The target is a HalOD1 output domain-containing protein from an unclassified Halogeometricum.

Target sequence, possibly a single domain of the protein: MSDNHSTATPSPRTSSENIMYEIVATVAEAKGCDPTSLRPIAEVMNTEAVETVLSNPEVSISLGFEYEGGLVRVSEAGVEYEVTDE

Starting nanobody binder, numbered sequentially along the chain: QVQLVESGGGSVQAGGSLRLSCAASGYTSKIRIYGWFRQAPGKEREGVAALTVSGGTTYYADSVKGRFTVSLDNAKNTVYLQMNSLKPEDTALYYCAAKSFVSLGASVFRNMQYWGQGTQVTVSA

A model of the two together, with the target as the first chain:
Amino acid sequence: MSDNHSTATPSPRTSSENIMYEIVATVAEAKGCDPTSLRPIAEVMNTEAVETVLSNPEVSISLGFEYEGGLVRVSEAGVEYEVTDE
Amino acid sequence: QVQLVESGGGSVQAGGSLRLSCAASGYTSKIRIYGWFRQAPGKEREGVAALTVSGGTTYYADSVKGRFTVSLDNAKNTVYLQMNSLKPEDTALYYCAAKSFVSLGASVFRNMQYWGQGTQVTVSA
Repeated sequence: MSDNHSTATPSPRTSSENIMYEIVATVAEAKGCDPTSLRPIAEVMNTEAVETVLSNPEVSISLGFEYEGGLVRVSEAGVEYEVTDE
Repeated sequence: QVQLVESGGGSVQAGGSLRLSCAASGYTSKIRIYGWFRQAPGKEREGVAALTVSGGTTYYADSVKGRFTVSLDNAKNTVYLQMNSLKPEDTALYYCAAKSFVSLGASVFRNMQYWGQGTQVTVSA
């Protein structure tokens, strides 16, 4: 378990805003629409909590949740989105 | 099940062009991403080009950007790779791949679910 101080752990993928943007962008791409036309992701999840869980570079975490009629999966490999009923 | 069949490979001199085709059959309505990969002797398989079905967004490896173009004919369920200005280092077995979920950027090439058998491209100096 690391004794982290923020200056000792530069992590290129820990930007919280980037992961929520990537989720919305991926879903919009799958649906062929503008990201701003989607239901705000904060209405379907606690985005601060999710960003906190995913921002730890020392732990491999994946999670999944329903959004916009499909399944979002987030992991170290990135964001994936699958429409669940087409 | 989805089946992918590549065609169009062959031999060409450096500077030449080839167009690869990948015919998709079976339950293709669920496919969201098509990709082209290649594997040269002694090297790892690498992603070359990909596109999203719904958005039409395309991705290219830096080594082929500006020379290769990926496109999709939805009516024929056929994806193409137009390869121009070919170089000897493009010599490889080229594979078509597909998946039923969307990802962007570098992740577009990850976790492909369906693979073709490959078509050989050989570029001589």

All structures and effects described here are computed, and none has been verified by measurement.

The first step is R32H+S54P. In the binder's CDR1, R32 only grazes target E86, while in CDR2, S54 hydrogen-bonds to the backbone of target A30. The pair is expected to reduce affinity, so the starting design remains the parent sequence. The binder shifts, H32 settles against A30, and binder T57 gains a backbone hydrogen bond to target E29. P54, however, merely brushes target residues E29 to G32. Proline cannot donate a hydrogen bond as serine does, which may explain the loss, although either swap could contribute.

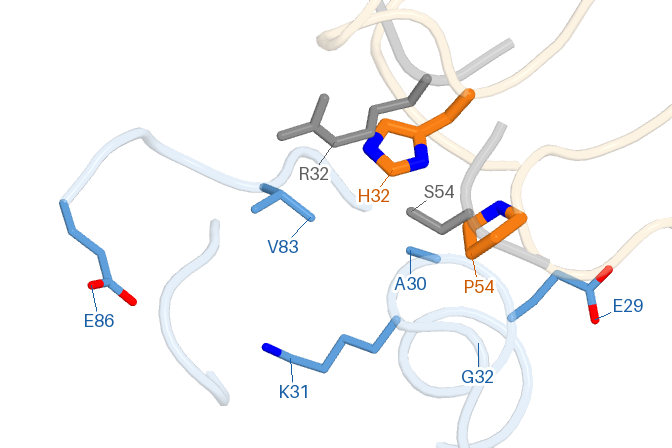
R32H+S54P near target E29 to G32 and E86, with old side chains in gray, new ones in orange and target residues in blue. Only one of the repeated predictions is pictured each time, with dashes for its possible hydrogen bonds; the text counts only contacts that most of the models share.

Next comes S107E, in CDR3, where the serine hydrogen-bonds to the backbone of target A77. Predicted affinity is essentially unchanged, and the parent keeps its serine. The binder moves, and the glutamate ends up near the like charge of target E22. Since neither this nor the missing hydrogen bond carries a clear cost, the serine's contact is probably dispensable.

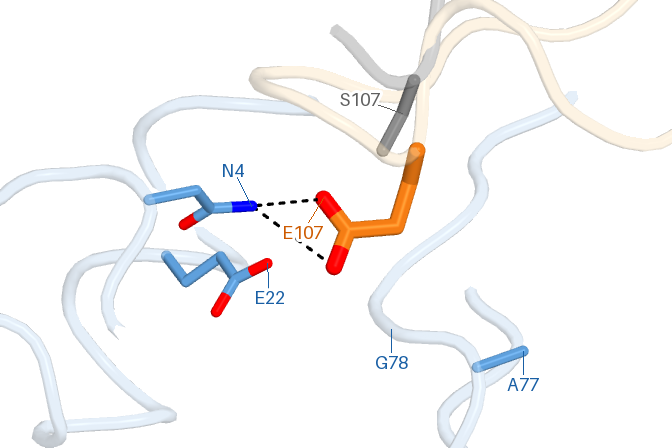
S107E with target N4, E22, A77 and G78.

S100T alters a CDR3 serine that hydrogen-bonds to E82, on a strand of the target. The calculation shows no real preference, and the swap is not retained. Threonine makes the same bond, and binder T57 adds a backbone hydrogen bond to target E29. The hydroxyl seems to serve equally well with or without a neighboring methyl group.

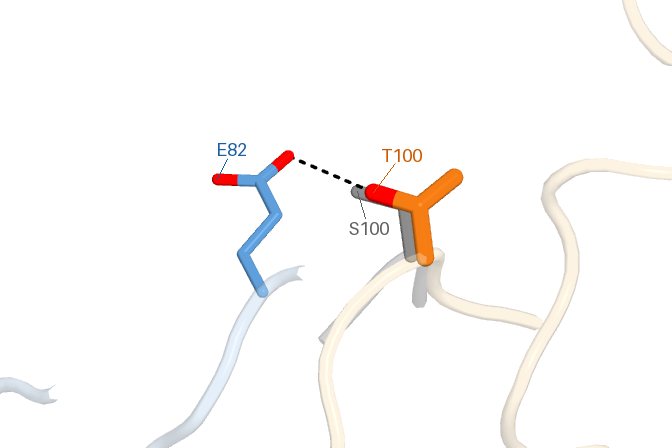
S100T beside target E82.

T52R+L104S changes two residues that meet a target helix. T52, in CDR2, both hydrogen-bonds to and lies against target E29, while L104, in CDR3, rests on target A25, T26 and E29. The result is a large predicted loss, and the parent stands. The model cannot place this variant on the target with confidence. Arginine may be too long for the threonine's place, and serine gives up most of leucine's nonpolar surface, but this step cannot separate the two effects.

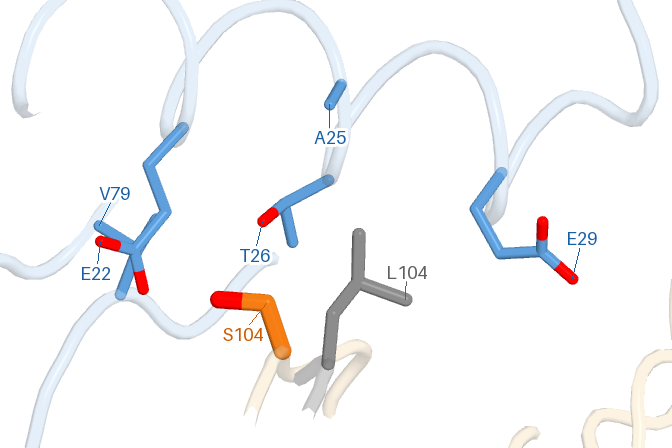
L104S laid onto the parent's pose, with target E22, A25, T26, E29 and V79.

The swap N111D replaces a CDR3 asparagine that hydrogen-bonds to target E80. Affinity is expected to stay about the same, so asparagine remains. The aspartate puts a negative charge close to E80, while elsewhere the backbone of binder G55 bonds to that of target E29. The new bond may offset the repulsion, or the original contact may contribute little.

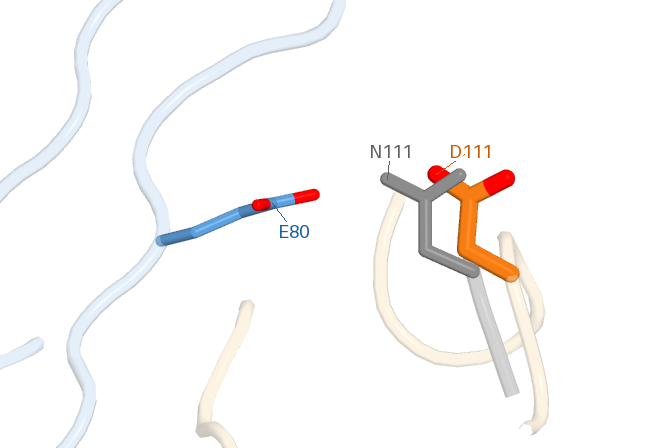
N111D beside target E80.

In R32S+G55S, both original residues are peripheral: binder R32 lightly touches target E86, and G55, in CDR2, lightly touches target E29. This variant is a poorer predicted binder and is set aside. S32 has no lasting contact, and S55 hydrogen-bonds to E29 in a shifted pose. Binder S54 switches its bond from the backbone of target A30 to that of E29, and binder T57 loses its bond to E29. The new hydroxyl may displace existing interactions instead of adding to them, though its effect is not isolated from that of R32S.

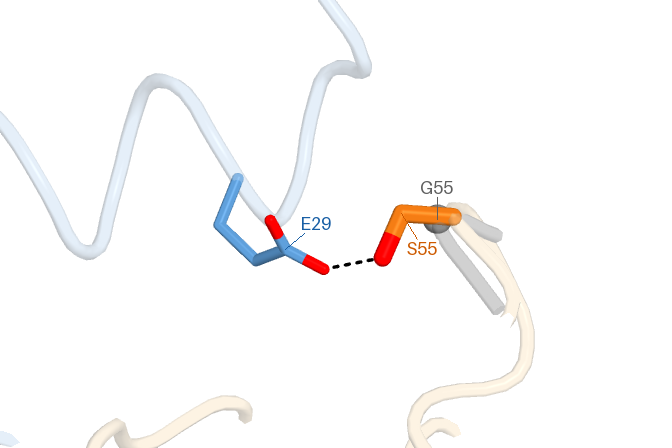
G55S and target E29, with the parent laid onto the variant's pose.

T52K, made alone, replaces the threonine that rests against target E29 and hydrogen-bonds to it. It is strongly disfavored by the calculation, and T52 stays. No reliable binding pose emerges. A lysine beside a glutamate looks attractive in terms of charge, but a salt bridge also needs the right distance and enough room. Together with the arginine variant, this suggests that a long side chain fits poorly where a short one already reaches E29.

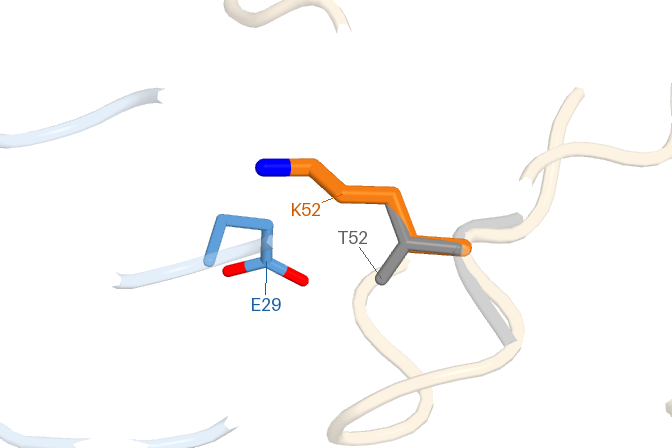
T52K laid onto the parent's pose, beside target E29.

N111Y puts an aromatic ring in place of the binder asparagine that bonds to target E80. The outcome is a predicted loss, leaving the parent as it is. The binder shifts, and the tyrosine makes only glancing contact with target N4, A77 and E80, although binder T57 gains a backbone bond to target E29. Aspartate was tolerated here, so the likelier problem is a bulky ring that finds no surface to settle on.

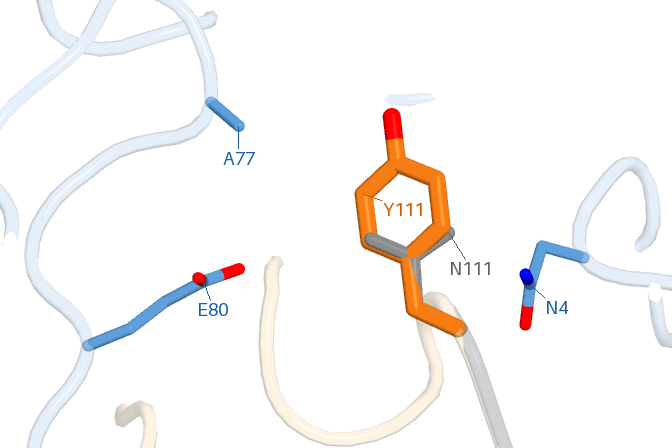
N111Y with target N4, A77 and E80, the parent laid onto the variant's pose.

S100E+V102K introduces two charges into CDR3. S100 hydrogen-bonds to target E82. V102 sits against target T26, E29 and A30, and its backbone bonds to that of target Y81, so it links the helix and the strand. The pair is expected to reduce affinity sharply and is dropped. The model finds no dependable arrangement for the complex. E100 would face another acid, and K102 would bring a long, charged chain into a spot occupied by a compact nonpolar one. Either could be responsible.

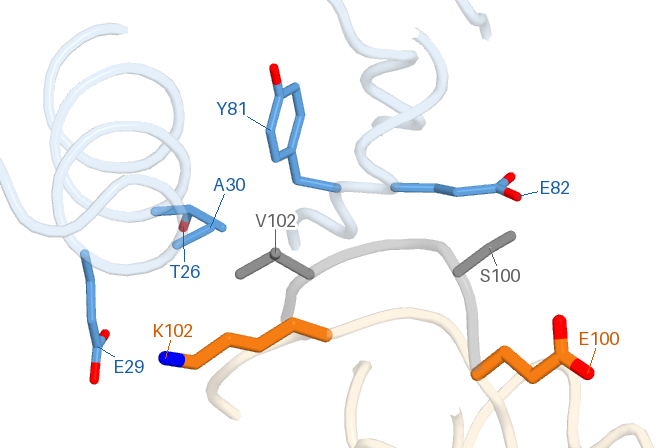
S100E+V102K with target T26, E29, A30, Y81 and E82.

With L104F, the binder leucine lying on target A25, T26 and E29 becomes aromatic. The variant is a much poorer predicted binder, so leucine is kept. Its position on the target is too uncertain for contacts to be assigned. Both side chains are hydrophobic, which points to shape: a broad, rigid ring probably cannot follow the helix surface as the branched leucine does.

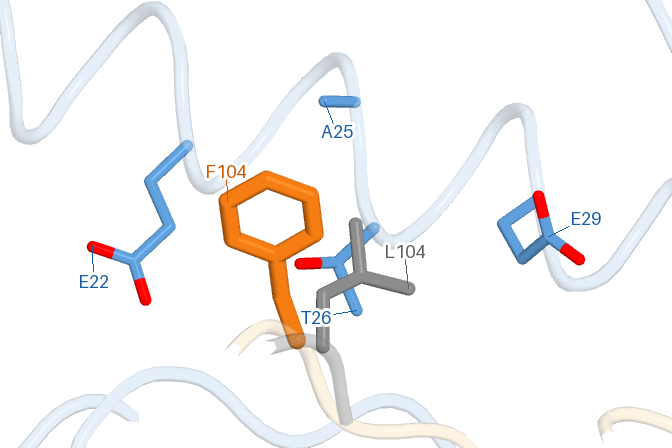
L104F laid onto the parent's pose, with target E22, A25, T26 and E29.

S54R changes the CDR2 serine that hydrogen-bonds to the backbone of target A30. This swap is expected to enhance affinity, and the variant becomes the parent sequence. The arginine lies along target A30 and K31 and forms a salt bridge with target E86. The pose adjusts, and the backbones of binder G55 and T57 both gain hydrogen bonds to target E29. Arginine probably suits this spot because its long stem can cover the end of the helix while its charged tip reaches an acid beyond.

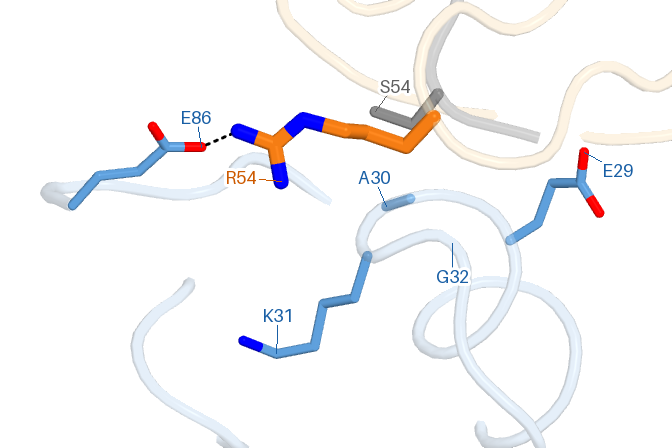
S54R with target E29, A30, K31, G32 and E86.

N111R is made on this new parent, in which the asparagine now only skims target E80. The result is a predicted gain, and R111 joins R54 in the parent sequence. R111 forms a salt bridge with E80, although the bridge from binder R54 to target E86 disappears. Unlike aspartate or tyrosine, arginine offers both reach and a complementary charge, which is the likely source of the benefit.

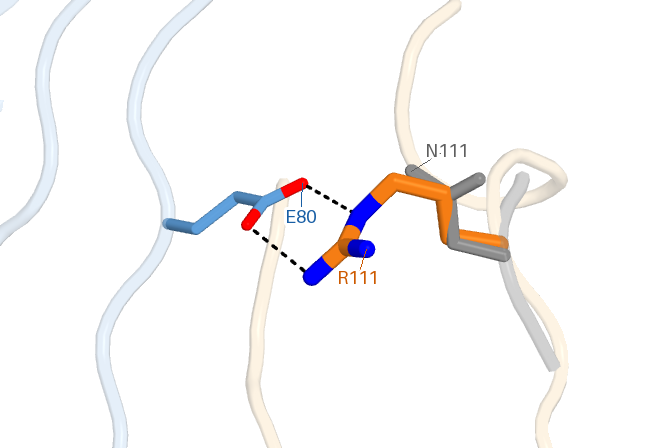
N111R beside target E80.

S100T is now tried with both arginines present, the binder serine still hydrogen-bonding to target E82. Again the calculation is indifferent, and serine stays. Threonine preserves the bond, and binder R54 recovers its salt bridge to target E86. That the bridge returns without a clear gain suggests it is not decisive by itself.

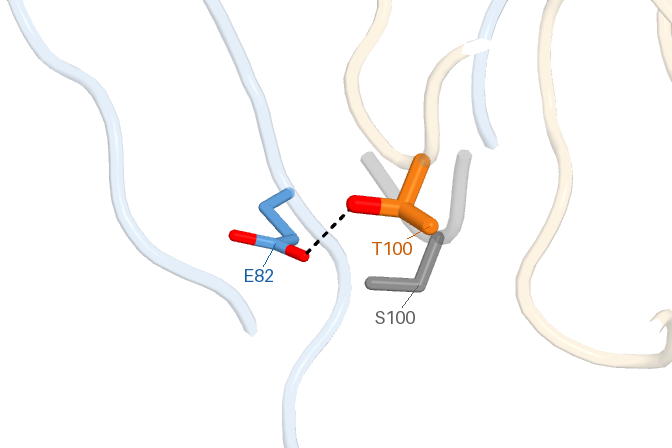
S100T and target E82.

L104Y returns to the CDR3 leucine that covers target A25, T26 and E29. A large loss of affinity is predicted, and the parent is unchanged. As with phenylalanine, the model fails to settle on a convincing pose. Adding a hydroxyl does not rescue the ring, which supports the inference that this patch of helix calls for leucine's size and shape.

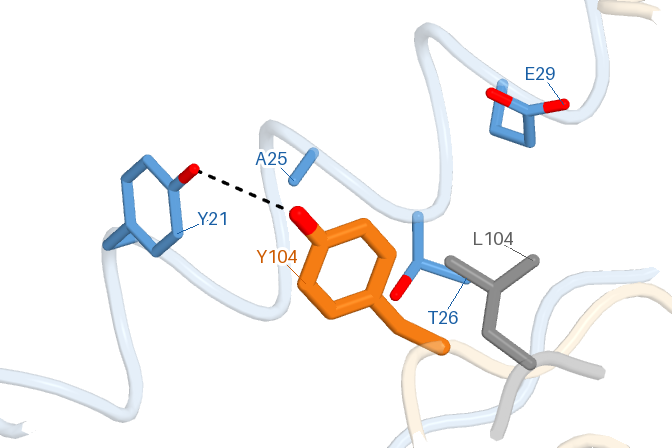
L104Y with target Y21, A25, T26 and E29.

V102I+S107Y enlarges two CDR3 residues. V102 contacts target T26, E29 and A30 and pairs its backbone with target Y81, while S107 bonds to the backbone of target A77. The calculation strongly disfavors the combination, and neither swap is carried forward. I102 keeps the valine's contacts and also presses against Y81, and Y107 lies on target P10, A77 and G78. Yet the binder shifts, and its L104 loses contact with target A25. The added bulk, from either swap or both, may push the loop out of its seat on the helix.

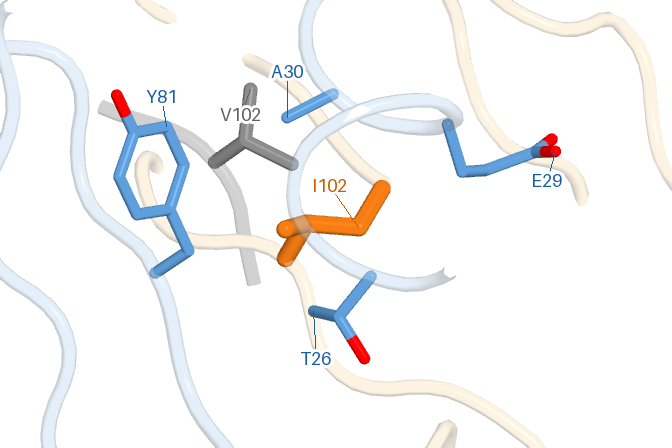
V102I with target T26, E29, A30 and Y81.

T52H places an imidazole ring where the binder threonine touches and hydrogen-bonds to target E29. It is expected to reduce affinity, so threonine is retained. Histidine still lies against E29 but makes no hydrogen bond to it, and a new bond from the backbone of binder G56 to E29 evidently does not compensate. The predicted loss is milder than with lysine or arginine, but all three variants are consistent with a need for a small, well-placed hydroxyl.

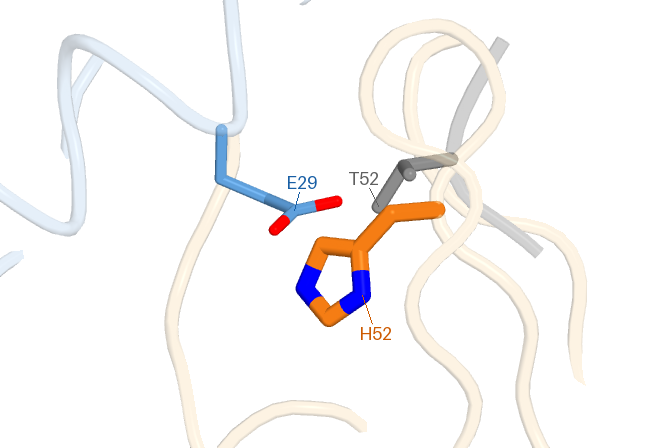
T52H beside target E29.

T57D changes a CDR2 threonine that hydrogen-bonds to target E29 through both its side chain and its backbone. This gives a far poorer predicted binder, and the swap is discarded. The aspartate brings a negative charge near E29, and the binder moves. Its R54 leaves target A30 and bonds to the backbone of target K31, while its G55 still bonds to E29 but no longer backbone to backbone. Replacing a hydrogen-bond donor with a repelling charge probably unsettles the whole loop.

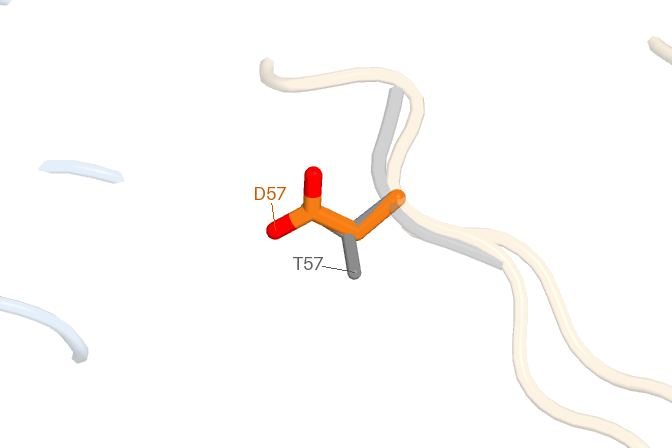
T57D, with the parent laid onto the variant's pose and no target residue close enough to be drawn.

R54P+G55N alters neighbors in CDR2. R54 lies on target A30 and K31, and the backbone of G55 bonds to that of target E29. The pair is disfavored by the calculation, and the parent keeps both residues. In a shifted pose, P54 rests on target G32, N55 touches and hydrogen-bonds to E29, and binder K30 forms a salt bridge with target D85. Binder T57 loses its backbone bond to E29. The new contacts apparently do not make up for the arginine's packing and the loop's backbone bonds, though the cost cannot be assigned to one swap.

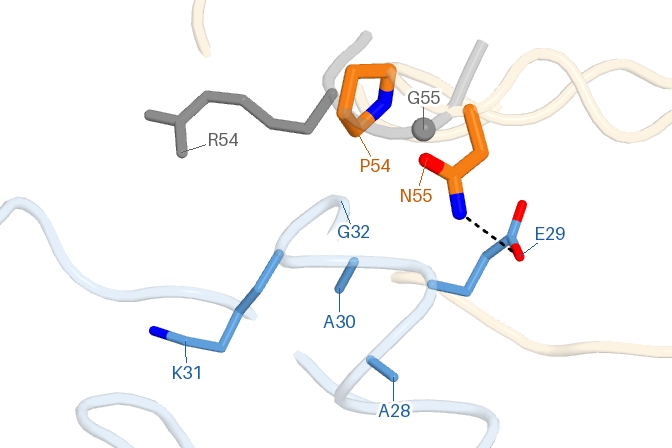
R54P+G55N with target A28, E29, A30, K31 and G32.

R32A+V108A trims two binder side chains. R32, in CDR1, now just brushes target A30, and V108, in CDR3, has no persistent contact with the target. The pair is a predicted gain and is adopted into the parent sequence. Neither alanine makes steady contact. Binder R54 regains its salt bridge to target E86, while binder S107 loses its bond to the backbone of target A77. These changes do not clearly explain the result. The effect may be indirect, through the way the loops sit, and neither swap can be credited alone.

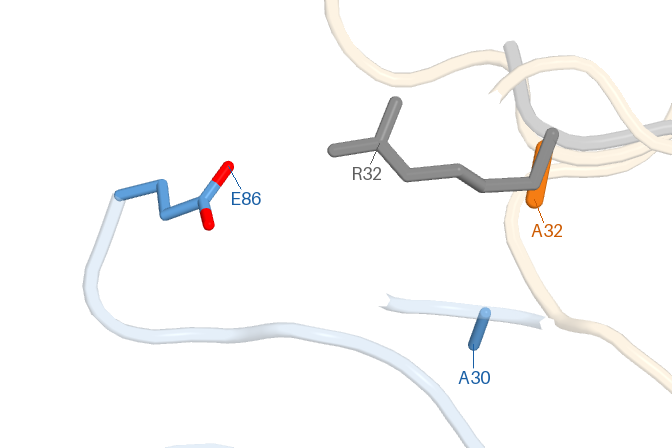
R32A with target A30 and E86.

The best design overall therefore carries R32A+S54R+V108A+N111R. It is a far better predicted binder than the starting design, and its interface is modeled with confidence.

Final sequence: QVQLVESGGGSVQAGGSLRLSCAASGYTSKIAIYGWFRQAPGKEREGVAALTVRGGTTYYADSVKGRFTVSLDNAKNTVYLQMNSLKPEDTALYYCAAKSFVSLGASAFRRMQYWGQGTQVTVSA

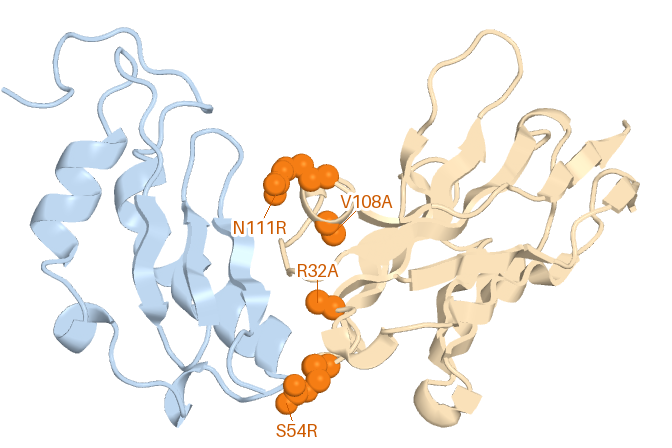
The whole final complex, with the target in pale blue, the binder in pale orange and side chains that differ from the start as orange spheres.

The predictions favor a binder that holds the target's helix around E29 together with the strand from E80 to E82. In CDR2, they favor short hydroxyl-bearing residues at 52 and 57 to hydrogen-bond to target E29, and a glycine at 55 whose backbone bonds to the same residue. In CDR3, compact aliphatic side chains cover the helix: V102 on target T26, E29 and A30, with a backbone bond to Y81, and L104 on target A25, T26 and E29. Serine or threonine at binder position 100 supplies a hydrogen bond to target E82. Binder F101 lies across target E80 and E82, although no step tests it.

Positive charge is favored where a long side chain has room to reach an acid. Binder R111 pairs with target E80, and binder R54 packs along target A30 and K31, bonds to the K31 backbone and can bridge to E86. Alanines at binder positions 32 and 108 are favored as a pair.

The calculations argue against long or bulky residues at binder position 52, aspartate at 57, aromatic rings at 104 and tyrosine at 111. Proline at 54, side chains at 55, charges at 100 and 102, and extra bulk at 102 and 107 also fare poorly, but only combined swaps support those cautions. On this acidic surface, added charge or contact is predicted to help only when the close fit around target E29 is preserved.